Scientist: The target is the bacterial ribonuclease E inhibitor RraB: MTQTLNRLRKLQITDDEELKLEYFFYTNTQNKAAQLAAEMEKLHYTVKHGVSAGDKNLFIVTGWTTRMKMSDEIVRKWTNKMCETGYIFDCEFDGWETNPDQDDSE

The starting minibinder is: MRKFKIDENDELIAEYDSEEYGYRVELYEHKDTGAIGVLIYDPKGNLLREIEVFSAVRNLYDLAARLIEEARRRQ

Predicted starting complex, target first:
């Protein structure tokens, strides 16, 4: 988490820059994935769920957040919230990624 | 846009082939920055896209599948 932000800082992404984060959760049933997806929609995130391409025994929940500042505190709090939400819905928060050159068309 | 040239500082960490569509994705980790370099090849082996992303996930296979779909839509 913090190491990923350090890598963004090496590419000169500042604390004030706002980016969308692509998030990833995994779970073992379609119903759990669908329930988490509905929760992500309440946050105004884009979301898709279905069978994982990497493991047919898993269901993925993935999408993009709204824009947020890339400060260590904001991302850390968001990560903790994702972990807590995953725990509530029995979905494992696997992490996030972002593209510093993203645009709004996504 | 960031520099995309693969060199000895990059390490191949994953490959994904779409046999149905013939696209191929290679994922490299930049030793200096830790960012993920993504190279997408079309069915003829031409380099179609090259982008840099940040990932802290074990789900690189699902990420690669999404990137292939995105590249197809831009064709």
């Amino acid at each position: 988490m913090t190491q990923t932000l350090n890598r963004l800082r090496k590419l000169q992404i500042t604390d004030d820059e706002e980016l969308k984060l692509e998030y990833f959760f995994y779970t073992n049933t379609q119903n759990k994935a669908a329930q988490l997806a509905a929760e992500m929609e309440k946050l105004h995130y884009t979301v898709k769920h279905g069978v994982s391409a990497g493991d047919k025994n898993l269901f993925i929940v993935t999408g993009w957040t709204t824009r947020m500042k890339m400060s260590d505190e904001i991302v850390r709090k968001w990560t903790n919230k994702m972990c807590e939400t995953g725990y509530i819905f029995d979905c494992e928060f696997d992490g996030w990624e972002t593209n510093p050159d993203q645009d709004d068309s996504e | 846009m960031r520099k995309f040239k693969i060199d000895e500082n990059d390490e191949l960490i994953a490959e994904y082939d779409s046999e149905e569509y013939g696209y191929r994705v290679e994922l490299y980790e930049h030793k200096d920055t830790g960012a993920i370099g993504v190279l997408i090849y079309d069915p003829k082996g031409n380099l179609l896209r090259e982008i840099e992303v940040f990932s802290a996930v074990r789900n690189l296979y699902d990420l690669a599948a999404r990137l292939i779909e995105e590249a197809r839509r831009r064709q």

Colleague: Every structure and every effect on binding here comes from computation, not experiment.

Scientist: Take S to Y at binder position 55, in strand 4, where the start has no reliably placed contacts. Is binding preserved?

Colleague: Yes, essentially preserved in the prediction. The binder still can't be placed with confidence, so the start remains the parent.

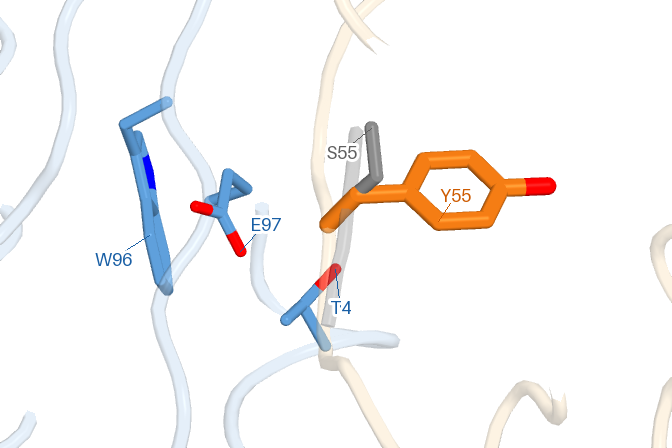
S to Y at position 55 near target T4, W96 and E97, with the old side chain gray, the new orange and target residues blue. Throughout, dashed lines are the polar contacts of just the one model drawn; the text follows the consensus of the predictions, so the two can differ.

Scientist: Do M to K at position 1, F to K at 54 and D to M at 62, all without known partners, make a weaker binder?

Colleague: Yes, a weaker one is predicted. The pose stays uncertain, so contacts can't explain why.

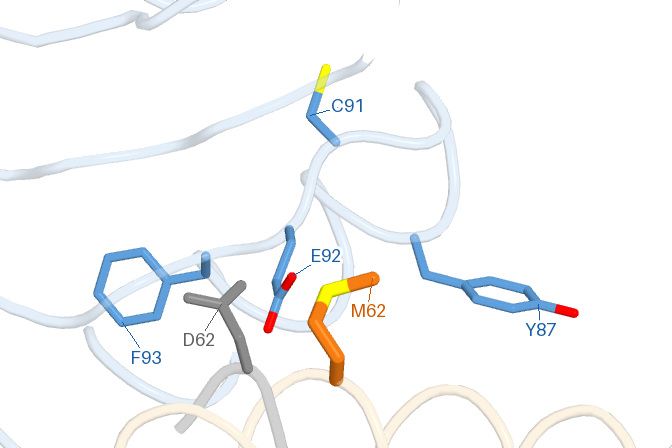
D to M at 62 near target Y87, C91, E92 and F93, with the old binder overlaid on the new pose.

Scientist: How does D to V at loop position 32, also without a known partner, affect the favourability of binding?

Colleague: It is essentially unaffected in the model. Trading that charge for a hydrophobic group leaves the docking unresolved.

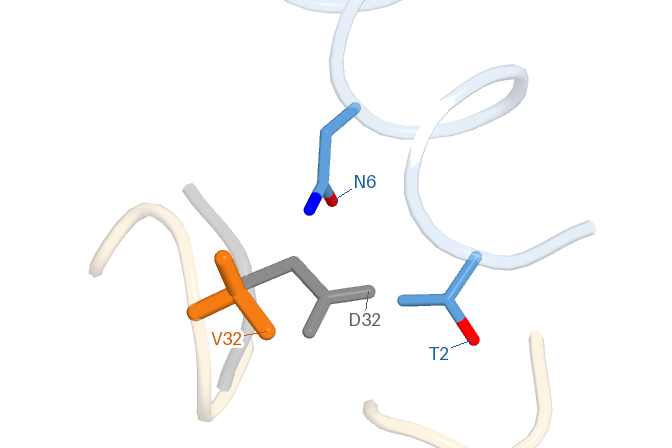
D to V at 32 near target T2 and N6, with the old binder overlaid on the new pose.

Scientist: Consider V to T at loop position 57 with, in helix 1, Y to P at 61, L to R at 63 and E to S at 70. None has established contacts. How does recognition change?

Colleague: Predicted recognition worsens, still without a dependable pose. Proline may disturb the helix, but no replacement can be singled out.

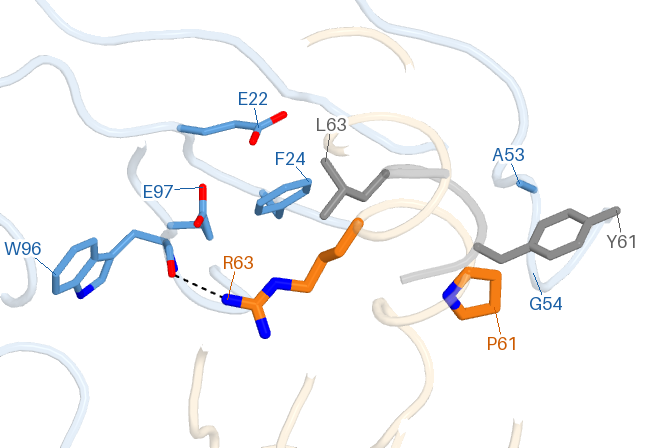
L to R at 63 and Y to P at 61 near target E22, F24, A53, G54, W96 and E97.

Scientist: Is E to D at position 29, in strand 2 and with no assigned partner, the better binder?

Colleague: No, predicted comparable. The shorter acid makes no lasting contact with the target, and the parent stays.

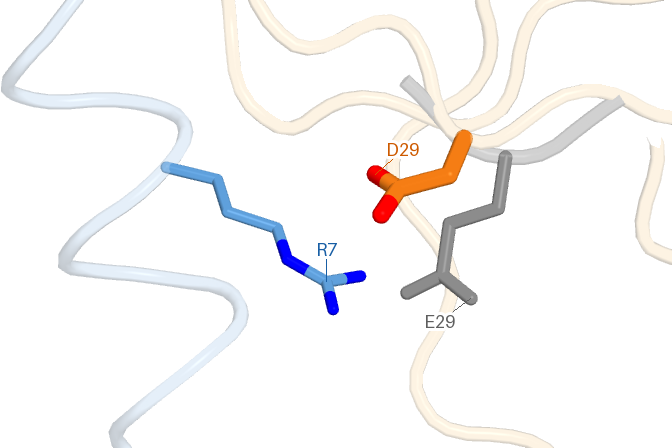
E to D at 29 near target R7.

Scientist: Is binding preserved with V to F at 57, N to Q at 59 and A to S at 65, whose contacts are likewise unknown?

Colleague: No, the model has it reduced. Without a trustworthy placement, the cause is unclear.

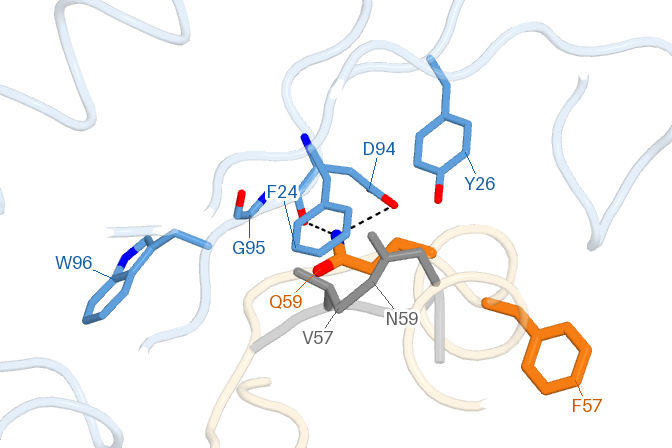
N to Q at 59 and V to F at 57 near target F24, Y26 and D94 to W96.

Scientist: Does V to L at 57 alone, where valine has no defined partner, weaken binding?

Colleague: Not weaker; predicted stronger, in fact, and this becomes the parent. The binder now has a credible pose, with its L57 against target F24, G95, W96 and E97. Leucine reaches farther than valine and probably fills this partly aromatic patch on the target's strands.

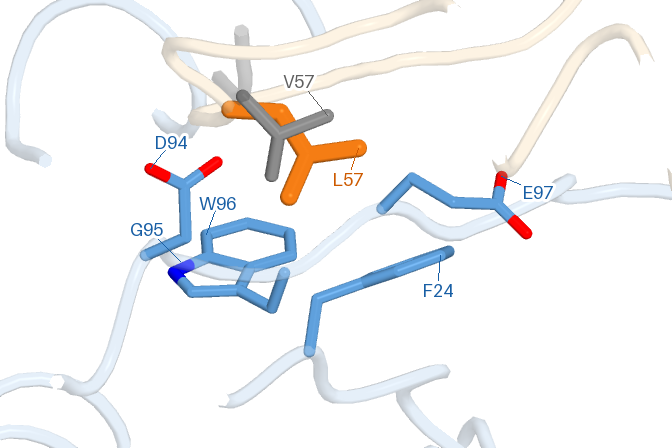
V to L at 57 near target F24 and D94 to E97.

Scientist: Next are D to Y at 32 and A to V at 56, both in loops. Binder D32's backbone hydrogen-bonds to target K10, while A56 rests on target W96 and pairs backbones with it. What happens to favourability?

Colleague: It goes up in the prediction, and both are kept. Binder Y32 has no persistent contact, but V56 retains the W96 interactions and adds target T4. Binder E52 also gains a salt bridge to target R7. Valine's extra bulk may help, though it isn't tested alone.

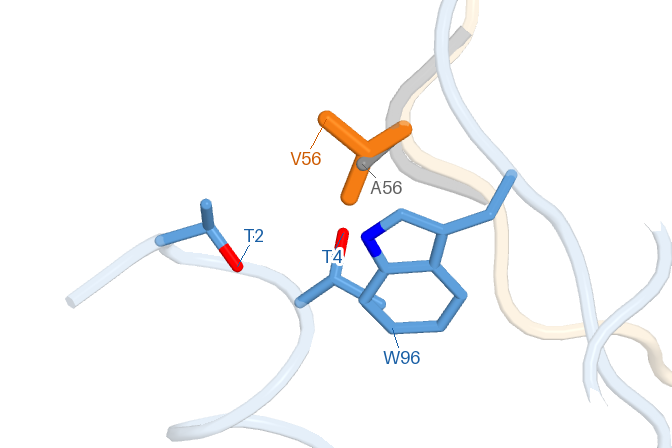
A to V at 56 near target T2, T4 and W96.

Scientist: What about M to Y at 1, I to Q at 51 and L to I at 57? Binder M1 grazes target D101 and D104, I51 has no regular partner, and L57 sits against target F24, G95 and W96. How is recognition altered?

Colleague: Modelled recognition worsens. Binder I57 keeps those neighbours and Q51 remains unengaged, but Y1 loses touch, and binder R2's backbone bond to target D101 disappears. A looser N-terminus could be responsible, despite a new contact between binder D62 and target A53.

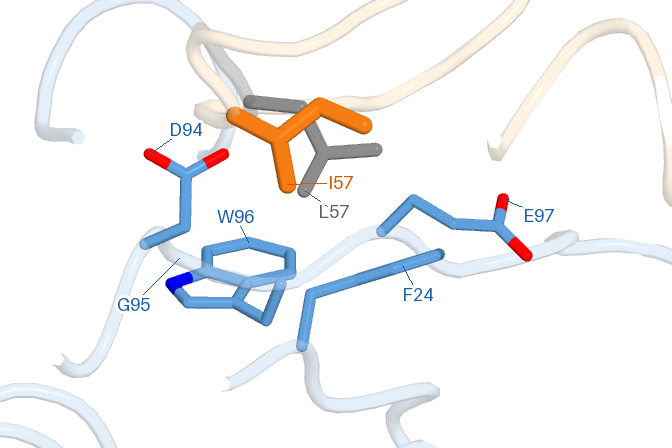
L to I at 57 near target F24 and D94 to E97.

Scientist: Binder E52, in strand 4, has that salt bridge to target R7. Is E to V at position 52 better?

Colleague: No, predicted worse. Valine only brushes target N99 and P100, and binder R2 loses its salt bridge to target D101. Those lost charge pairs plausibly go uncompensated in this parent.

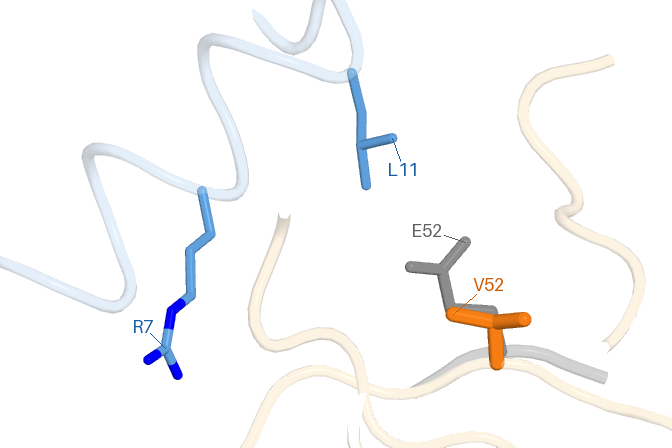
E to V at 52 near target R7 and L11.

Scientist: Is binding preserved with D to S at position 7, a loop residue with no stable target contact?

Colleague: Yes, essentially preserved in the model. Serine is equally uninvolved, and although binder V53 now meets target E97, the parent is unchanged.

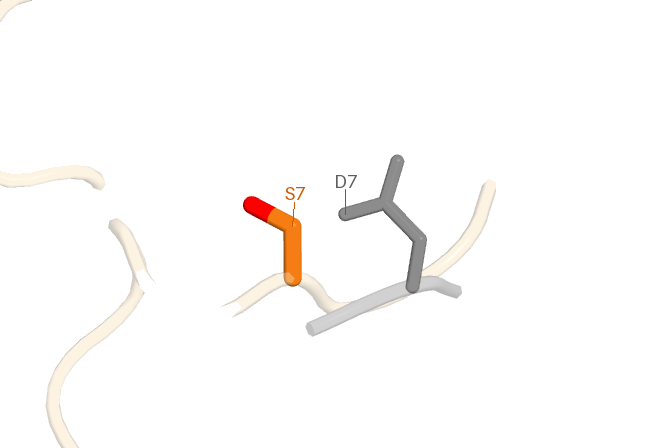
D to S at 7, with no target residue close enough to draw.

Scientist: Suppose D to S at 7 and E to V at 52 join V to M at 53, where valine lightly touches target R7, E97 and T98. Is that a weaker binder?

Colleague: Not weaker; it's predicted stronger, and all three carry forward. Binder S7 stays uninvolved and V52 again gives up the salt bridge, but M53 lies against target E97. Since the other two are neutral or harmful alone, methionine's reach probably helps, though perhaps only in this combination.

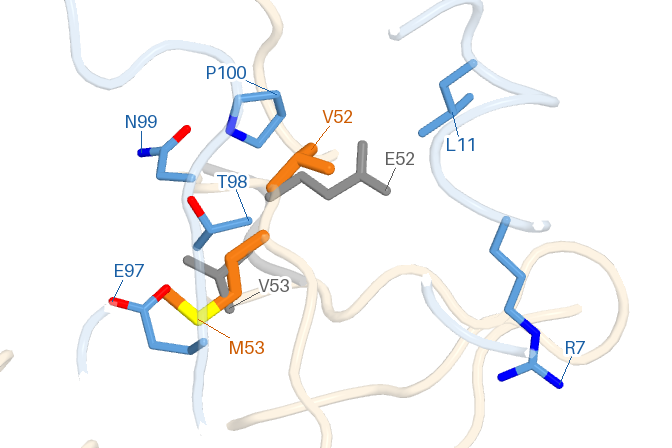
V to M at 53 and E to V at 52 near target R7, L11 and E97 to P100.

Scientist: Binder R58, in a loop, forms salt bridges with target E92 and D94, and its backbone bonds to D94. How does R to H at 58 affect favourability?

Colleague: Computed favourability is about the same, so the parent stays. Histidine loses the salt bridges but keeps the backbone bond, suggesting those charge pairs contribute little.

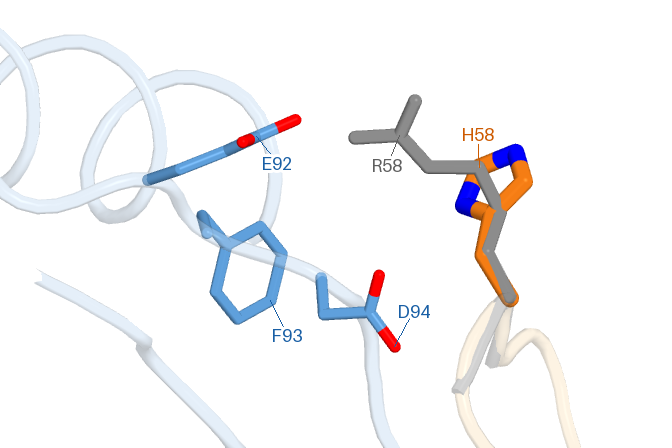
R to H at 58 near target E92, F93 and D94.

Scientist: Now E to K at 29, Y to M at 32 and R to M at 66. Binder E29 pairs with target R7, Y32 skims target K10, and R66, in helix 1, bridges target E22 and E97. How does recognition respond?

Colleague: Predicted recognition worsens sharply. Binder K29 and M32 hold no contacts, and M66 lies against target F24, K48 and T62 instead. Binder M53 also leaves target E97, and binder N59 loses a hydrogen bond to target Y26. Removing the positive charge between those glutamates is a likely cause, but it isn't isolated.

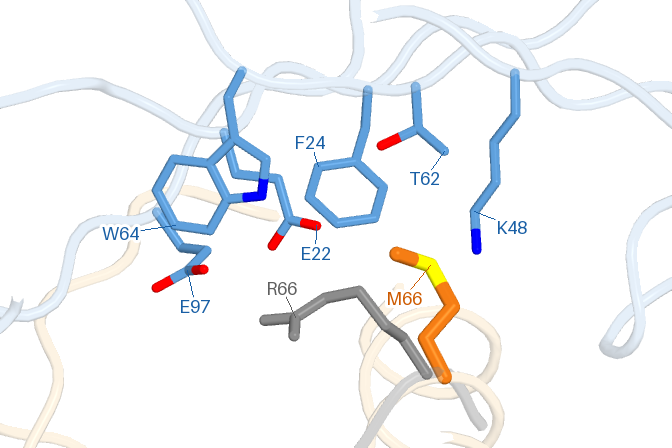
R to M at 66 near target E22, F24, K48, T62, W64 and E97.

Scientist: Take E to K at 29 with M to L at 53, F to Y at 54 and R to K at 58. Binder E29, M53 and R58 start with the partners described; F54 nestles against target R7, L8, L11 and P100 and pairs backbones with T98. Is this variant better?

Colleague: Yes, predicted better, and it's the new parent. Binder L53 moves to target N99, while Y54 meets target I13 and P100, keeping the backbone pairing. Binder K58 rests on target D94 with its backbone bond intact, and V56 adds target G95. Positions 29 and 58 lose their salt bridges, so a better fit along strand 4 may be the gain.

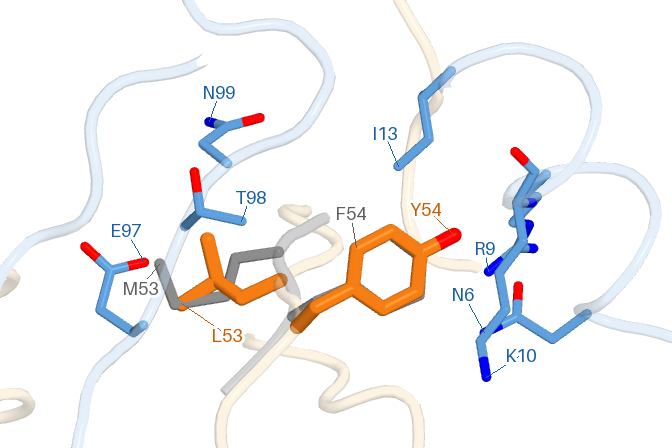
F to Y at 54 and M to L at 53 near target N6, R9, K10, I13 and E97 to N99.

Scientist: Is binding preserved with R to K at 2, I to N at 51 and D to L at 62? Binder R2 contacts target P100 and salt-bridges D101, I51 grazes target N99, and D62 hydrogen-bonds to target Y26, S52 and the A53 backbone.

Colleague: No, predicted binding is reduced, and the pose shifts. Binder K2 hardly reaches target D101, N51 is unengaged, and M1 loses its hold. Binder L62 touches target Y26 and L58, but its side chain cannot hydrogen-bond. New backbone bonds from binder K58 apparently don't offset the polar losses.

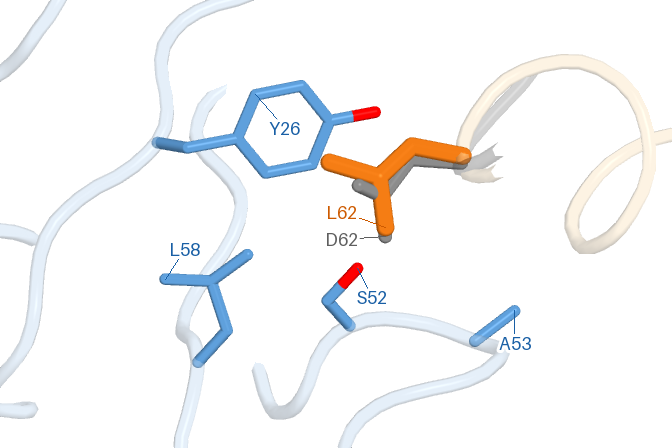
D to L at 62 near target Y26, S52, A53 and L58, with the old binder overlaid on the new pose.

Scientist: Do R to Q at 2, I to F at 51, V to R at 52 and L to A at 57 weaken binding? Binder R2 holds target D101, I51 and V52 skim target N99, and L57 covers target F24 and D94 to W96.

Colleague: Yes, it's predicted far weaker, with no reliable pose left. Alanine is probably too small for leucine's patch, though the other replacements may share responsibility.

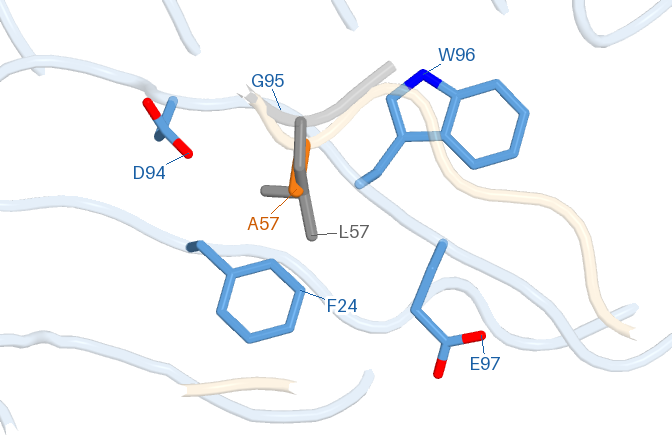
L to A at 57 near target F24 and D94 to E97.

Scientist: Binder L53 touches target N99, and Y54 touches target I13 and P100. How do L to M at 53 and Y to F at 54 affect favourability?

Colleague: It goes down in the model. Both regain their earlier contacts, and binder R49 adds a salt bridge to target E106. This supports leucine and tyrosine as a pair, without separating them or explaining their advantage.

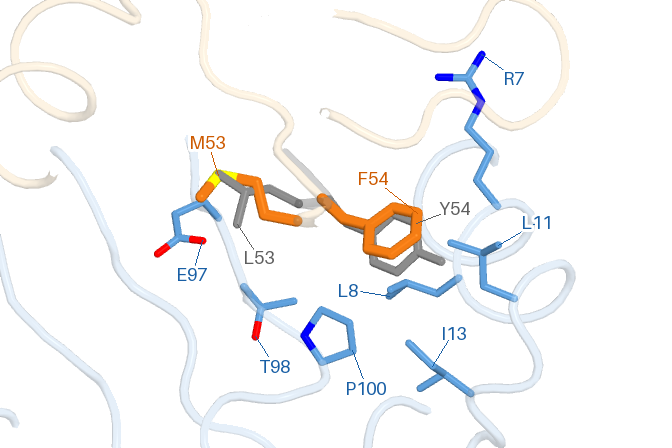
Y to F at 54 and L to M at 53 near target R7, L8, L11, I13, E97, T98 and P100.

Scientist: Binder S55 hydrogen-bonds to the target's W96 backbone and lies against E97. How does S to D at 55 alter recognition?

Colleague: Predicted recognition worsens greatly. The binder adopts a different pose, with its D55 backbone bonded to target D94. An acid beside target E97 is probably repelled, disrupting the strand pairing.

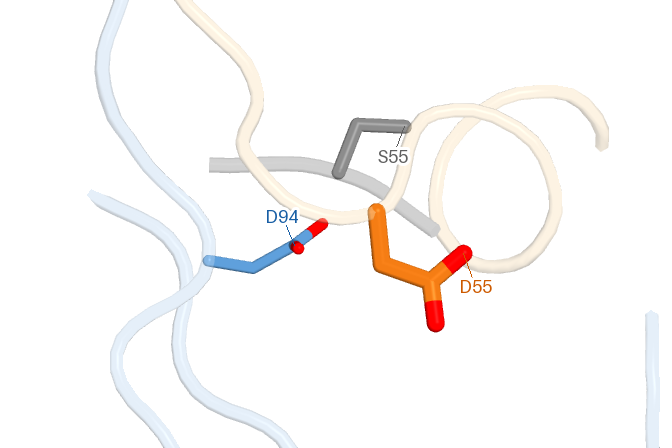
S to D at 55 near target D94, with the old binder overlaid on the new pose.

Scientist: Which design is best overall?

Colleague: The parent that introduced L53 and Y54, predicted to bind far better than the start, with a confident interface: MRKFKISENDELIAEYDSEEYGYRVELYKHKYTGAIGVLIYDPKGNLLREIVLYSVLKNLYDLAARLIEEARRRQ

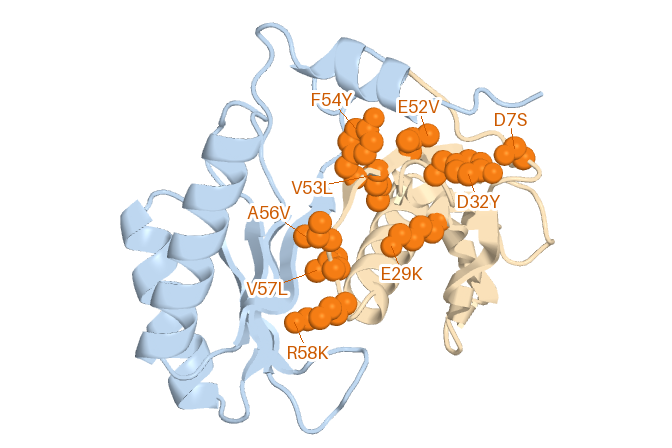
The final complex, with the target pale blue, the binder pale orange and side chains differing from the start as orange spheres.

Scientist: What does this target want from a binder?

Colleague: The predictions favor a binder that runs alongside target D94 to T98, making backbone hydrogen bonds from positions 54, 56, 58 and 59. Leucine at 57, against target F24 and W96, has the clearest support. Around it, they favor valine at 56, a small uncharged serine at 55, and leucine with tyrosine at 53 and 54.

From the binder's helix, L63 contacts target F24 and Y61 contacts target A53 and G54. Polar anchors also appear useful, although they change only in combinations: binder D62 bonding to target Y26 and S52, R66 bridging target E22 and E97, and R2 pairing with target D101.

The predictions argue against an acid at 55 and, less directly, against shrinking 57 or making 62 or 66 hydrophobic. Salt bridges from 29 and 58 look dispensable, while the value of the one from 52 seems to depend on its neighbours.